The target is CutA1, a bacterial divalent ion tolerance protein. The site combines two helices, a group of strands and nearby loops, and offers a mixture of nonpolar, aromatic and charged side chains to the binder, a nanobody.

Target sequence: MTPYIQVVTTVADRTVAERLAAHLLEQRLAACVQITPCTSWYRWQGAIEQGEEMVCTVKSRRDLFPELCRAVRALHPYEVPEILASPVVDGGESYLHWLEQELRPAKED

Starting nanobody: EVQLVESGGGLVQPGGSLRLSCAASGFAFGFFSMHWVRQAPGKGLEWIGRIDVSGKTDYAPSLKSLVTISRDNSKNTLYLQMNSLRAEDTATYYCVRERRYHPQYELAHWGQGTTVTVSS

Co-folded model of the target and the binder:
Amino acid sequence: MTPYIQVVTTVADRTVAERLAAHLLEQRLAACVQITPCTSWYRWQGAIEQGEEMVCTVKSRRDLFPELCRAVRALHPYEVPEILASPVVDGGESYLHWLEQELRPAKED
Amino acid sequence: EVQLVESGGGLVQPGGSLRLSCAASGFAFGFFSMHWVRQAPGKGLEWIGRIDVSGKTDYAPSLKSLVTISRDNSKNTLYLQMNSLRAEDTATYYCVRERRYHPQYELAHWGQGTTVTVSS
Repeated sequence: MTPYIQVVTTVADRTVAERLAAHLLEQRLAACVQITPCTSWYRWQGAIEQGEEMVCTVKSRRDLFPELCRAVRALHPYEVPEILASPVVDGGESYLHWLEQELRPAKED
Repeated sequence: EVQLVESGGGLVQPGGSLRLSCAASGFAFGFFSMHWVRQAPGKGLEWIGRIDVSGKTDYAPSLKSLVTISRDNSKNTLYLQMNSLRAEDTATYYCVRERRYHPQYELAHWGQGTTVTVSS
């Protein structure tokens, strides 16, 4: 089990996804944000609906999640945004090293 | 909280032009599509148009040649330019932010409105 996480959040507009990604990278709450188009199928007001969305997959670290979640919530246009973290069980050594270098330093208290 | 404050209304002569502004605060303005809606005295609400986060606009067909919606995300301000004004354009004009659920949205969070009167 690594200290790293992947966080998924979904928005309707590519421009929103890009602005969110830029913000998270600037704040070093993310080392990388992947933006992928998708078709979502979901339940809404008693029916099954579908629509086009953009998935943001954020490469981060577990200790950053509270601040990452707060940052996403402050910008996200959805009333109930998808913000889900999954643990990175294992990864390539050089890639995980790069993640650590690009993220905020871990705070020792 | 979400606040939308319209300004720039007033008395204008037929054939004149007017630019309305909407100052936004309490939310990440650049992340939301915005609308203008008007209500003439004694009439229902009339949708004017929409501007998305990238600046792409869509207008009511009857108003398309008469209005222009723009935004300045650095100033958190939405604009409505109206030209060739007529007496029938007399209305209260509202700035409206979308409320979104997945791709679905509804018109929620309205400003107080600014009144435009077109009269000789």

All structures and binding outcomes here are computed predictions, not assay results. Residues are numbered sequentially along each chain, not by an antibody scheme. Every change is made in the binding loops (CDR1, CDR2 and CDR3) of the running best, initially the starting nanobody.

## Design 1: positions 97, 100 and 103

Lysine in place of Arg97, glycine in place of Arg100 and alanine in place of Pro103, all in CDR3, are predicted to diminish binding. Originally, Arg97 forms a salt bridge with target Glu79, Arg100 hydrogen-bonds to Glu79 backbone to backbone, and Pro103 rests on target Tyr42, Gly51 and Glu53. The variant cannot be placed reliably, but adding glycine and removing proline may loosen the loop.

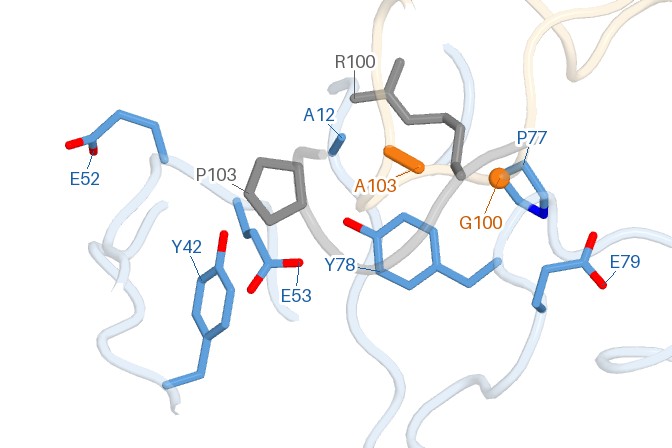
Alanine in place of Pro103 and glycine in place of Arg100, overlaid on the earlier pose, with old side chains gray, new ones orange, and target residues including Tyr42, Tyr78 and Glu79 blue. Here and below, any dashes link polar atoms that lie close in one sampled model; the text counts only contacts that most of the models share.

## Design 2: positions 53 and 99

With threonine in place of Val53 and asparagine in place of Arg99, predicted binding is weaker. Val53 in CDR2 lies against target Asp13, Thr15 and Val16, while Arg99 lies against target Glu79. No dependable pose emerges; a more polar residue at 53 or a shorter, neutral one at 99 could be responsible.

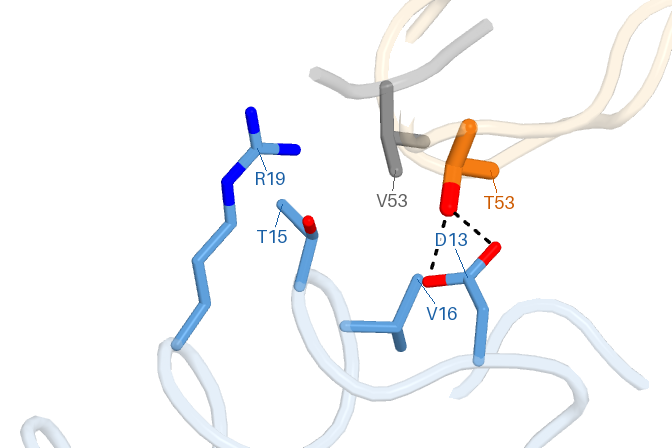
Threonine in place of Val53, beside target Asp13, Thr15, Val16 and Arg19.

## Design 3: positions 28 and 30

Phenylalanine in place of Ala28 and arginine in place of Gly30 are predicted to be harmful. In CDR1, Ala28 touches target Leu75, and Gly30 makes a backbone hydrogen bond to target Arg19. The new arrangement is uncertain, though crowding or repulsion from Arg19 is plausible. The starting nanobody remains the running best.

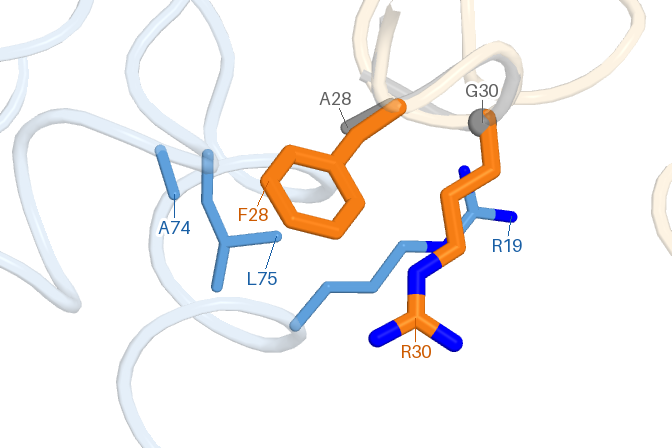
Phenylalanine in place of Ala28 and arginine in place of Gly30, overlaid on the earlier pose near target Arg19 and Leu75.

## Design 4: positions 30 and 100

Alanine in place of Gly30 and tyrosine in place of Arg100 are predicted to boost binding. Both positions keep their backbone hydrogen bonds, and Tyr100 covers target Pro77 as well as Tyr78, which the arginine already touches. The gain may reflect broader packing, a stiffer CDR1, or both. This design becomes the running best.

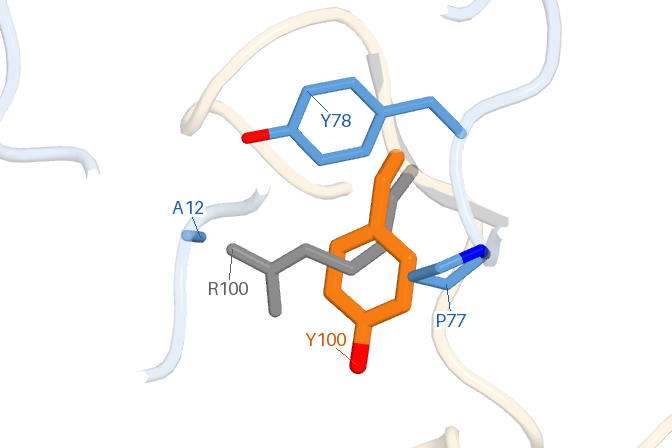
Tyrosine in place of Arg100, beside target Pro77 and Tyr78.

## Design 5: positions 31 and 104

The predicted effect of glutamine in place of Phe31 and arginine in place of Gln104 is strongly negative. Phe31 nestles among Val16, Arg19, Leu20 and Leu75 on the target's helices, while Gln104 hydrogen-bonds to target Tyr42 and touches Trp44. The variant's contacts are unresolved, but polar glutamine seems a poor match for the largely nonpolar helical patch.

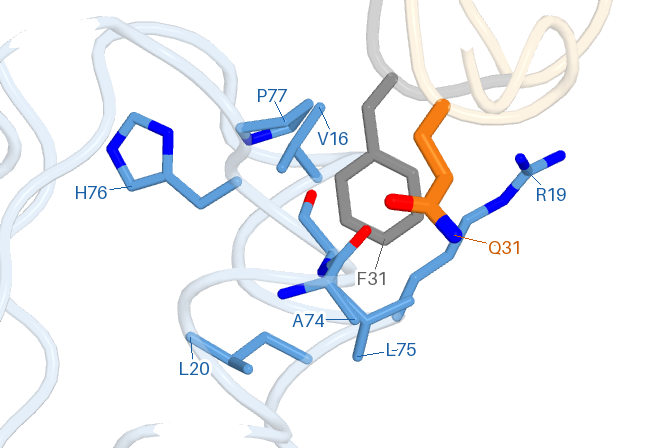
Glutamine in place of Phe31, among target Val16, Arg19, Leu20 and Leu75.

## Design 6: positions 30, 31 and 101

With valine in place of Ala30, glycine in place of Phe31 and asparagine in place of Tyr101, the nanobody is predicted to bind much more weakly. Two rings disappear: that of Phe31 from the helical patch, and that of Tyr101 from target Trp44 and Glu79. Lost packing is a likely cause, although no trustworthy pose confirms it.

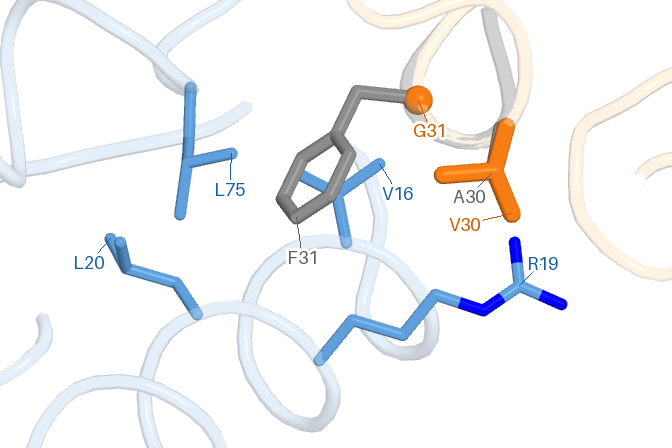
Glycine in place of Phe31 and valine in place of Ala30, overlaid on the earlier pose near target Val16, Arg19, Leu20 and Leu75.

## Design 7: positions 31 and 97

Valine in place of Phe31 and glutamate in place of Arg97 are predicted to diminish binding greatly. Valine is nonpolar but may be too small to span the helical patch, and glutamate gives the former partner of target Glu79 a like charge. Either explanation is tentative, since the variant has no reliable placement.

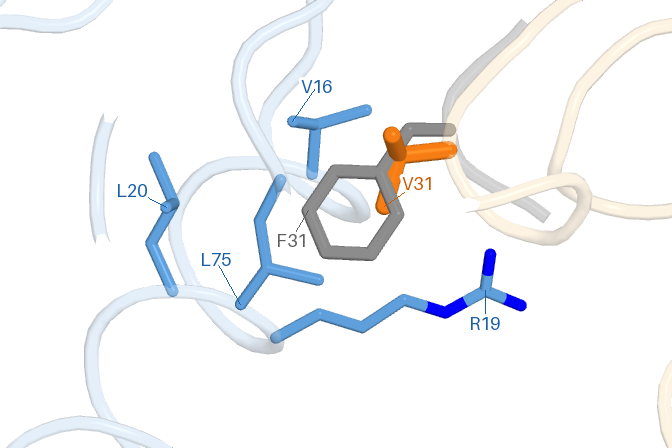
Valine in place of Phe31, facing target Val16, Arg19, Leu20 and Leu75.

## Design 8: positions 28, 53 and 103

Predicted binding is much weaker with methionine in place of Ala28 and tyrosine in place of both Val53 and Pro103. The compact originals sit against the target, Ala28 at Leu75, Val53 around Val16, and Pro103 at Tyr42 and Glu53. One or more of the bulkier replacements may not fit, though the modelled complex is too uncertain to say which.

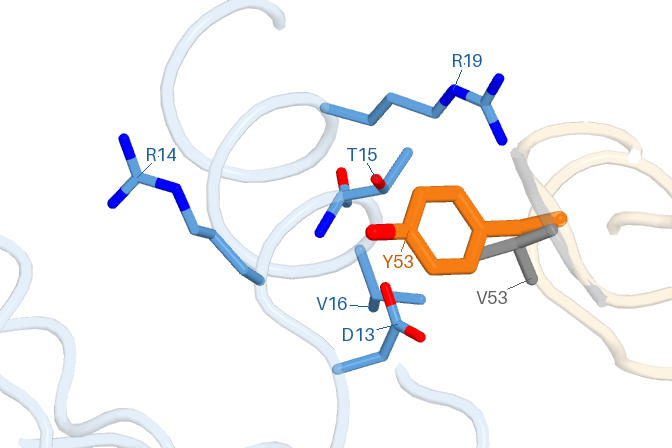
Tyrosine in place of Val53, overlaid on the earlier pose near target Asp13, Thr15, Val16 and Arg19.

## Design 9: positions 33, 102 and 103

Glycine in place of both Ser33 and His102, with leucine in place of Pro103, is predicted to boost binding greatly. Where proline touches target Tyr42 and Glu53, leucine also reaches Ala12, Gly51 and Glu52. Gly102 only grazes target Tyr78, giving up histidine's backbone hydrogen bond there and its packing against Tyr42. Position 33 has no stable contact before or after.

Leucine's wider reach, perhaps eased by a flexible neighbour, is a plausible explanation, but no change is tested alone. All three pass into the new running best.

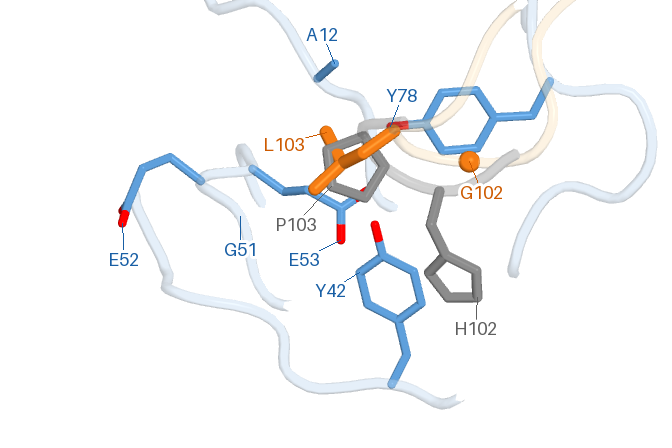
Leucine in place of Pro103 and glycine in place of His102, near target Ala12, Tyr42, Glu53 and Tyr78.

## Design 10: positions 31 and 100

Lysine in place of Phe31 and methionine in place of Tyr100 are predicted to be very harmful. Met100 preserves tyrosine's contacts. Lys31, however, leaves target Val16, Arg19 and Leu20 and hydrogen-bonds to the target backbone at Arg73 and His76. Binder Ala28 and Ala30 lose their contacts too, suggesting that the new polar bonds cannot replace the ring as an anchor for CDR1.

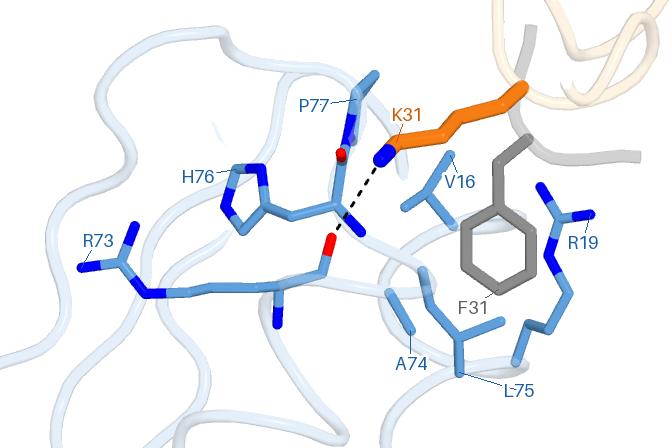
Lysine in place of Phe31, with target Val16, Arg19, Arg73, Leu75 and His76.

## Design 11: positions 28 and 30

Isoleucine in place of Ala28 and aspartate in place of Ala30 leave predicted binding about the same. Ile28 still touches target Leu75, and Asp30 trades the backbone hydrogen bond to target Arg19 for a salt bridge. Packing shifts may offset any benefit: binder Phe31 gains target Pro77 but loses Leu20, and binder Val53 loses target Thr15 and Val16. Neither change is kept.

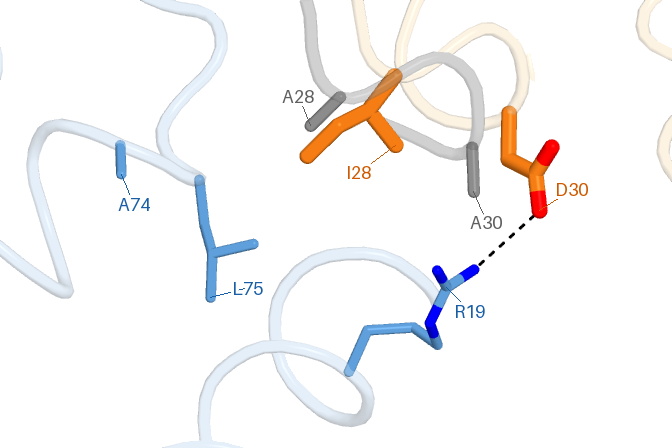
Isoleucine in place of Ala28 and aspartate in place of Ala30, beside target Arg19 and Leu75.

## Design 12: positions 100 and 102

With arginine in place of both Tyr100 and Gly102, the nanobody is predicted to bind more tightly. Arg100, the original residue, keeps tyrosine's contacts with target Pro77, Tyr78 and Glu79. Unlike glycine, Arg102 lies against target Tyr42 and Tyr78, hydrogen-bonds to Ser40 and forms a salt bridge with Glu53.

A long side chain with a positive tip suits this aromatic and acidic surface, and probably outweighs the packing lost by binder Ala30 at target Arg19 and binder Leu103 at target Tyr42. This design becomes the running best.

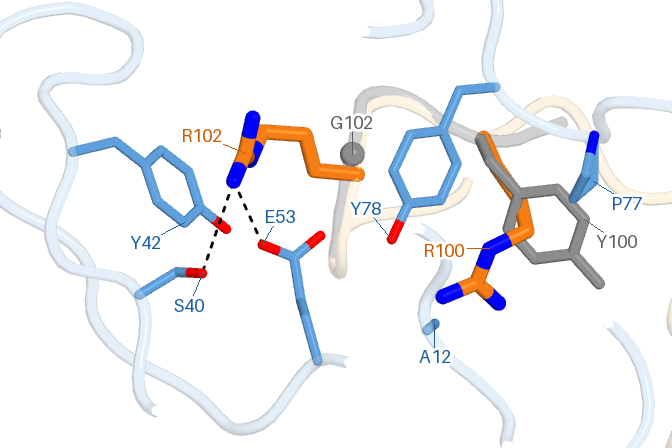
Arginine in place of both Tyr100 and Gly102, among target Ser40, Tyr42, Glu53, Pro77 and Tyr78.

## Design 13: positions 32 and 104

The predicted effect of alanine in place of Phe32 and arginine in place of Gln104 is negative. Ala32 no longer reaches target Pro77. Arg104 stays against target Trp44 and gains a salt bridge with Glu49, but loses glutamine's hydrogen bond and packing with Tyr42. The added charge pair apparently fails to repay these losses.

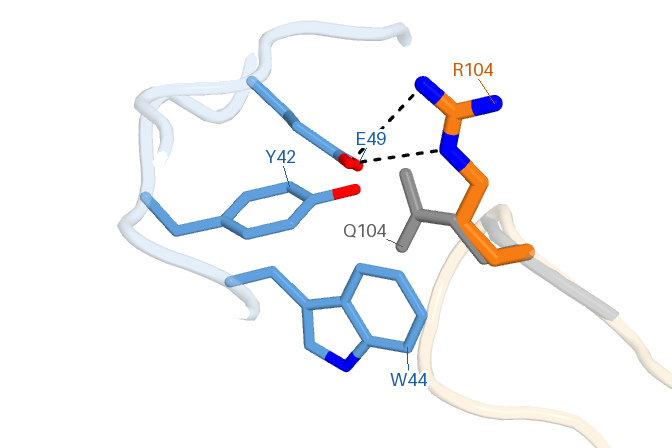
Arginine in place of Gln104, near target Tyr42, Trp44 and Glu49.

## Design 14: positions 30, 54 and 100

Valine in place of Ala30, arginine in place of Ser54 and histidine in place of Arg100 are predicted to diminish binding. Val30 adds packing against target Arg19, and Arg54 forms a salt bridge with target Asp13, whereas serine only brushes Thr15. His100 loses target Pro77. That loss may matter, but the contacts do not clearly explain the result.

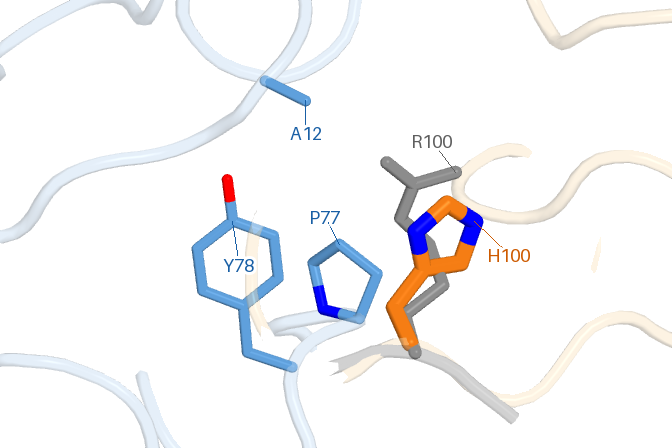
Histidine in place of Arg100, beside target Pro77 and Tyr78.

## Design 15: positions 97 and 99

Predicted binding is far weaker with leucine in place of both Arg97 and Arg99. Position 97 loses what is by now a marginal contact with target Glu79, while Leu99 still rests against that residue. Such small differences hardly account for the outcome; the arginines may supply favorable charge near Glu79 or support the shape of CDR3.

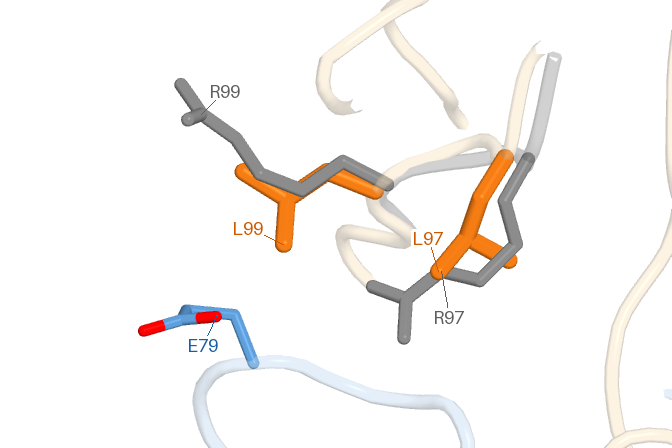
Leucine in place of both Arg97 and Arg99, near target Glu79.

## Design 16: positions 100, 102 and 104

Glutamate in place of Arg100, with histidine in place of both Arg102 and Gln104, is predicted to be very harmful. Glu100 retains the old contacts but brings negative charge toward an acidic surface. His102 loses the bonds to target Ser40 and Glu53, and His104 hydrogen-bonds to target Glu49 instead of Tyr42. Binder Asp52 also comes close to target Asp13, so poorer charge matching may contribute in several places.

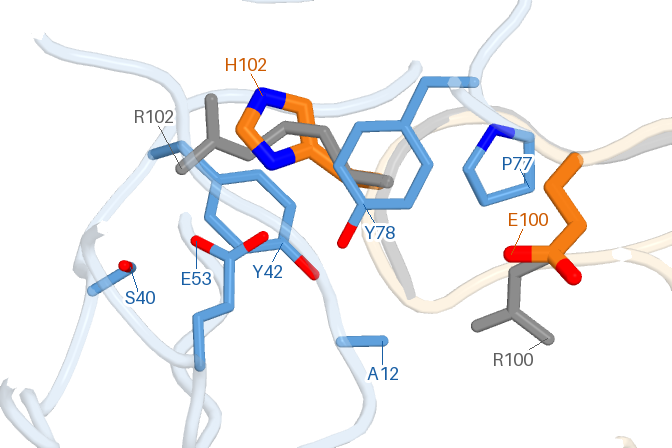
Histidine in place of Arg102 and glutamate in place of Arg100, among target Ser40, Tyr42, Glu53 and Tyr78.

## Design 17: positions 32 and 55

Tyrosine in place of Phe32 and aspartate in place of Gly55 are predicted to be harmless, with no clear gain. Tyr32 preserves the ring contact with target Pro77, and position 55 still makes no lasting contact. Binder Ser54 gains a hydrogen bond to target Thr15, apparently to little effect. The running best stands.

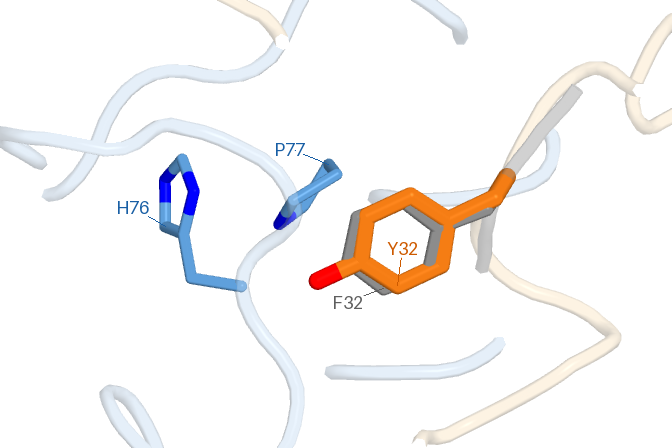
Tyrosine in place of Phe32, beside target His76 and Pro77.

## What the target wants from a binder

Design 12 is the overall best and is predicted to bind much more tightly than the starting nanobody. It carries alanine in place of Gly30, glycine in place of Ser33, arginine in place of His102 and leucine in place of Pro103. Confidence in its modelled interface is moderate.

Final nanobody: EVQLVESGGGLVQPGGSLRLSCAASGFAFAFFGMHWVRQAPGKGLEWIGRIDVSGKTDYAPSLKSLVTISRDNSKNTLYLQMNSLRAEDTATYYCVRERRYRLQYELAHWGQGTTVTVSS

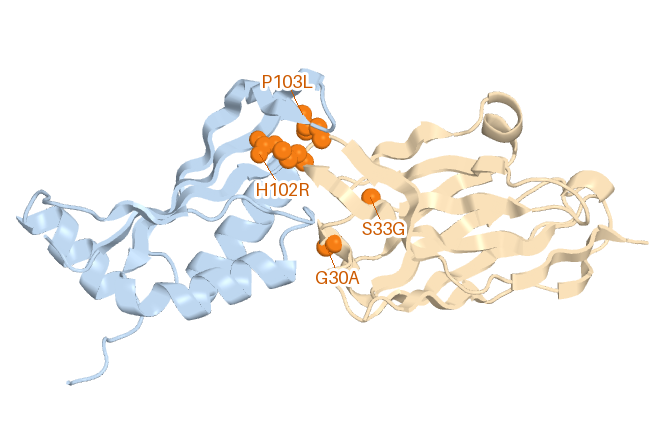
The whole final complex, with the target pale blue, the binder pale orange, and side chains that differ from the start as orange spheres.

Because the changes come in groups, preferences at single positions are inferences. Against the target's helices, the predictions favor phenylalanine at binder position 31, supported by compact residues at 28, 30 and 53, although isoleucine at 28 with aspartate at 30 is tolerated. At 32, either phenylalanine or tyrosine can cover target Pro77.

In CDR3, the predictions favor arginine at 102 to reach target Ser40 and Glu53, leucine at 103 against the strands, and glutamine at 104 to bond with target Tyr42. They also favor arginine or tyrosine at 100 over target Pro77 and Tyr78, tyrosine at 101 against target Trp44, and arginines at 97 and 99 near target Glu79.

The changes to avoid are removing the ring at 31, stripping positive charge from CDR3, and placing several bulky residues at closely packed positions together. An added salt bridge does not ensure stronger predicted binding, particularly when existing packing is lost along the way.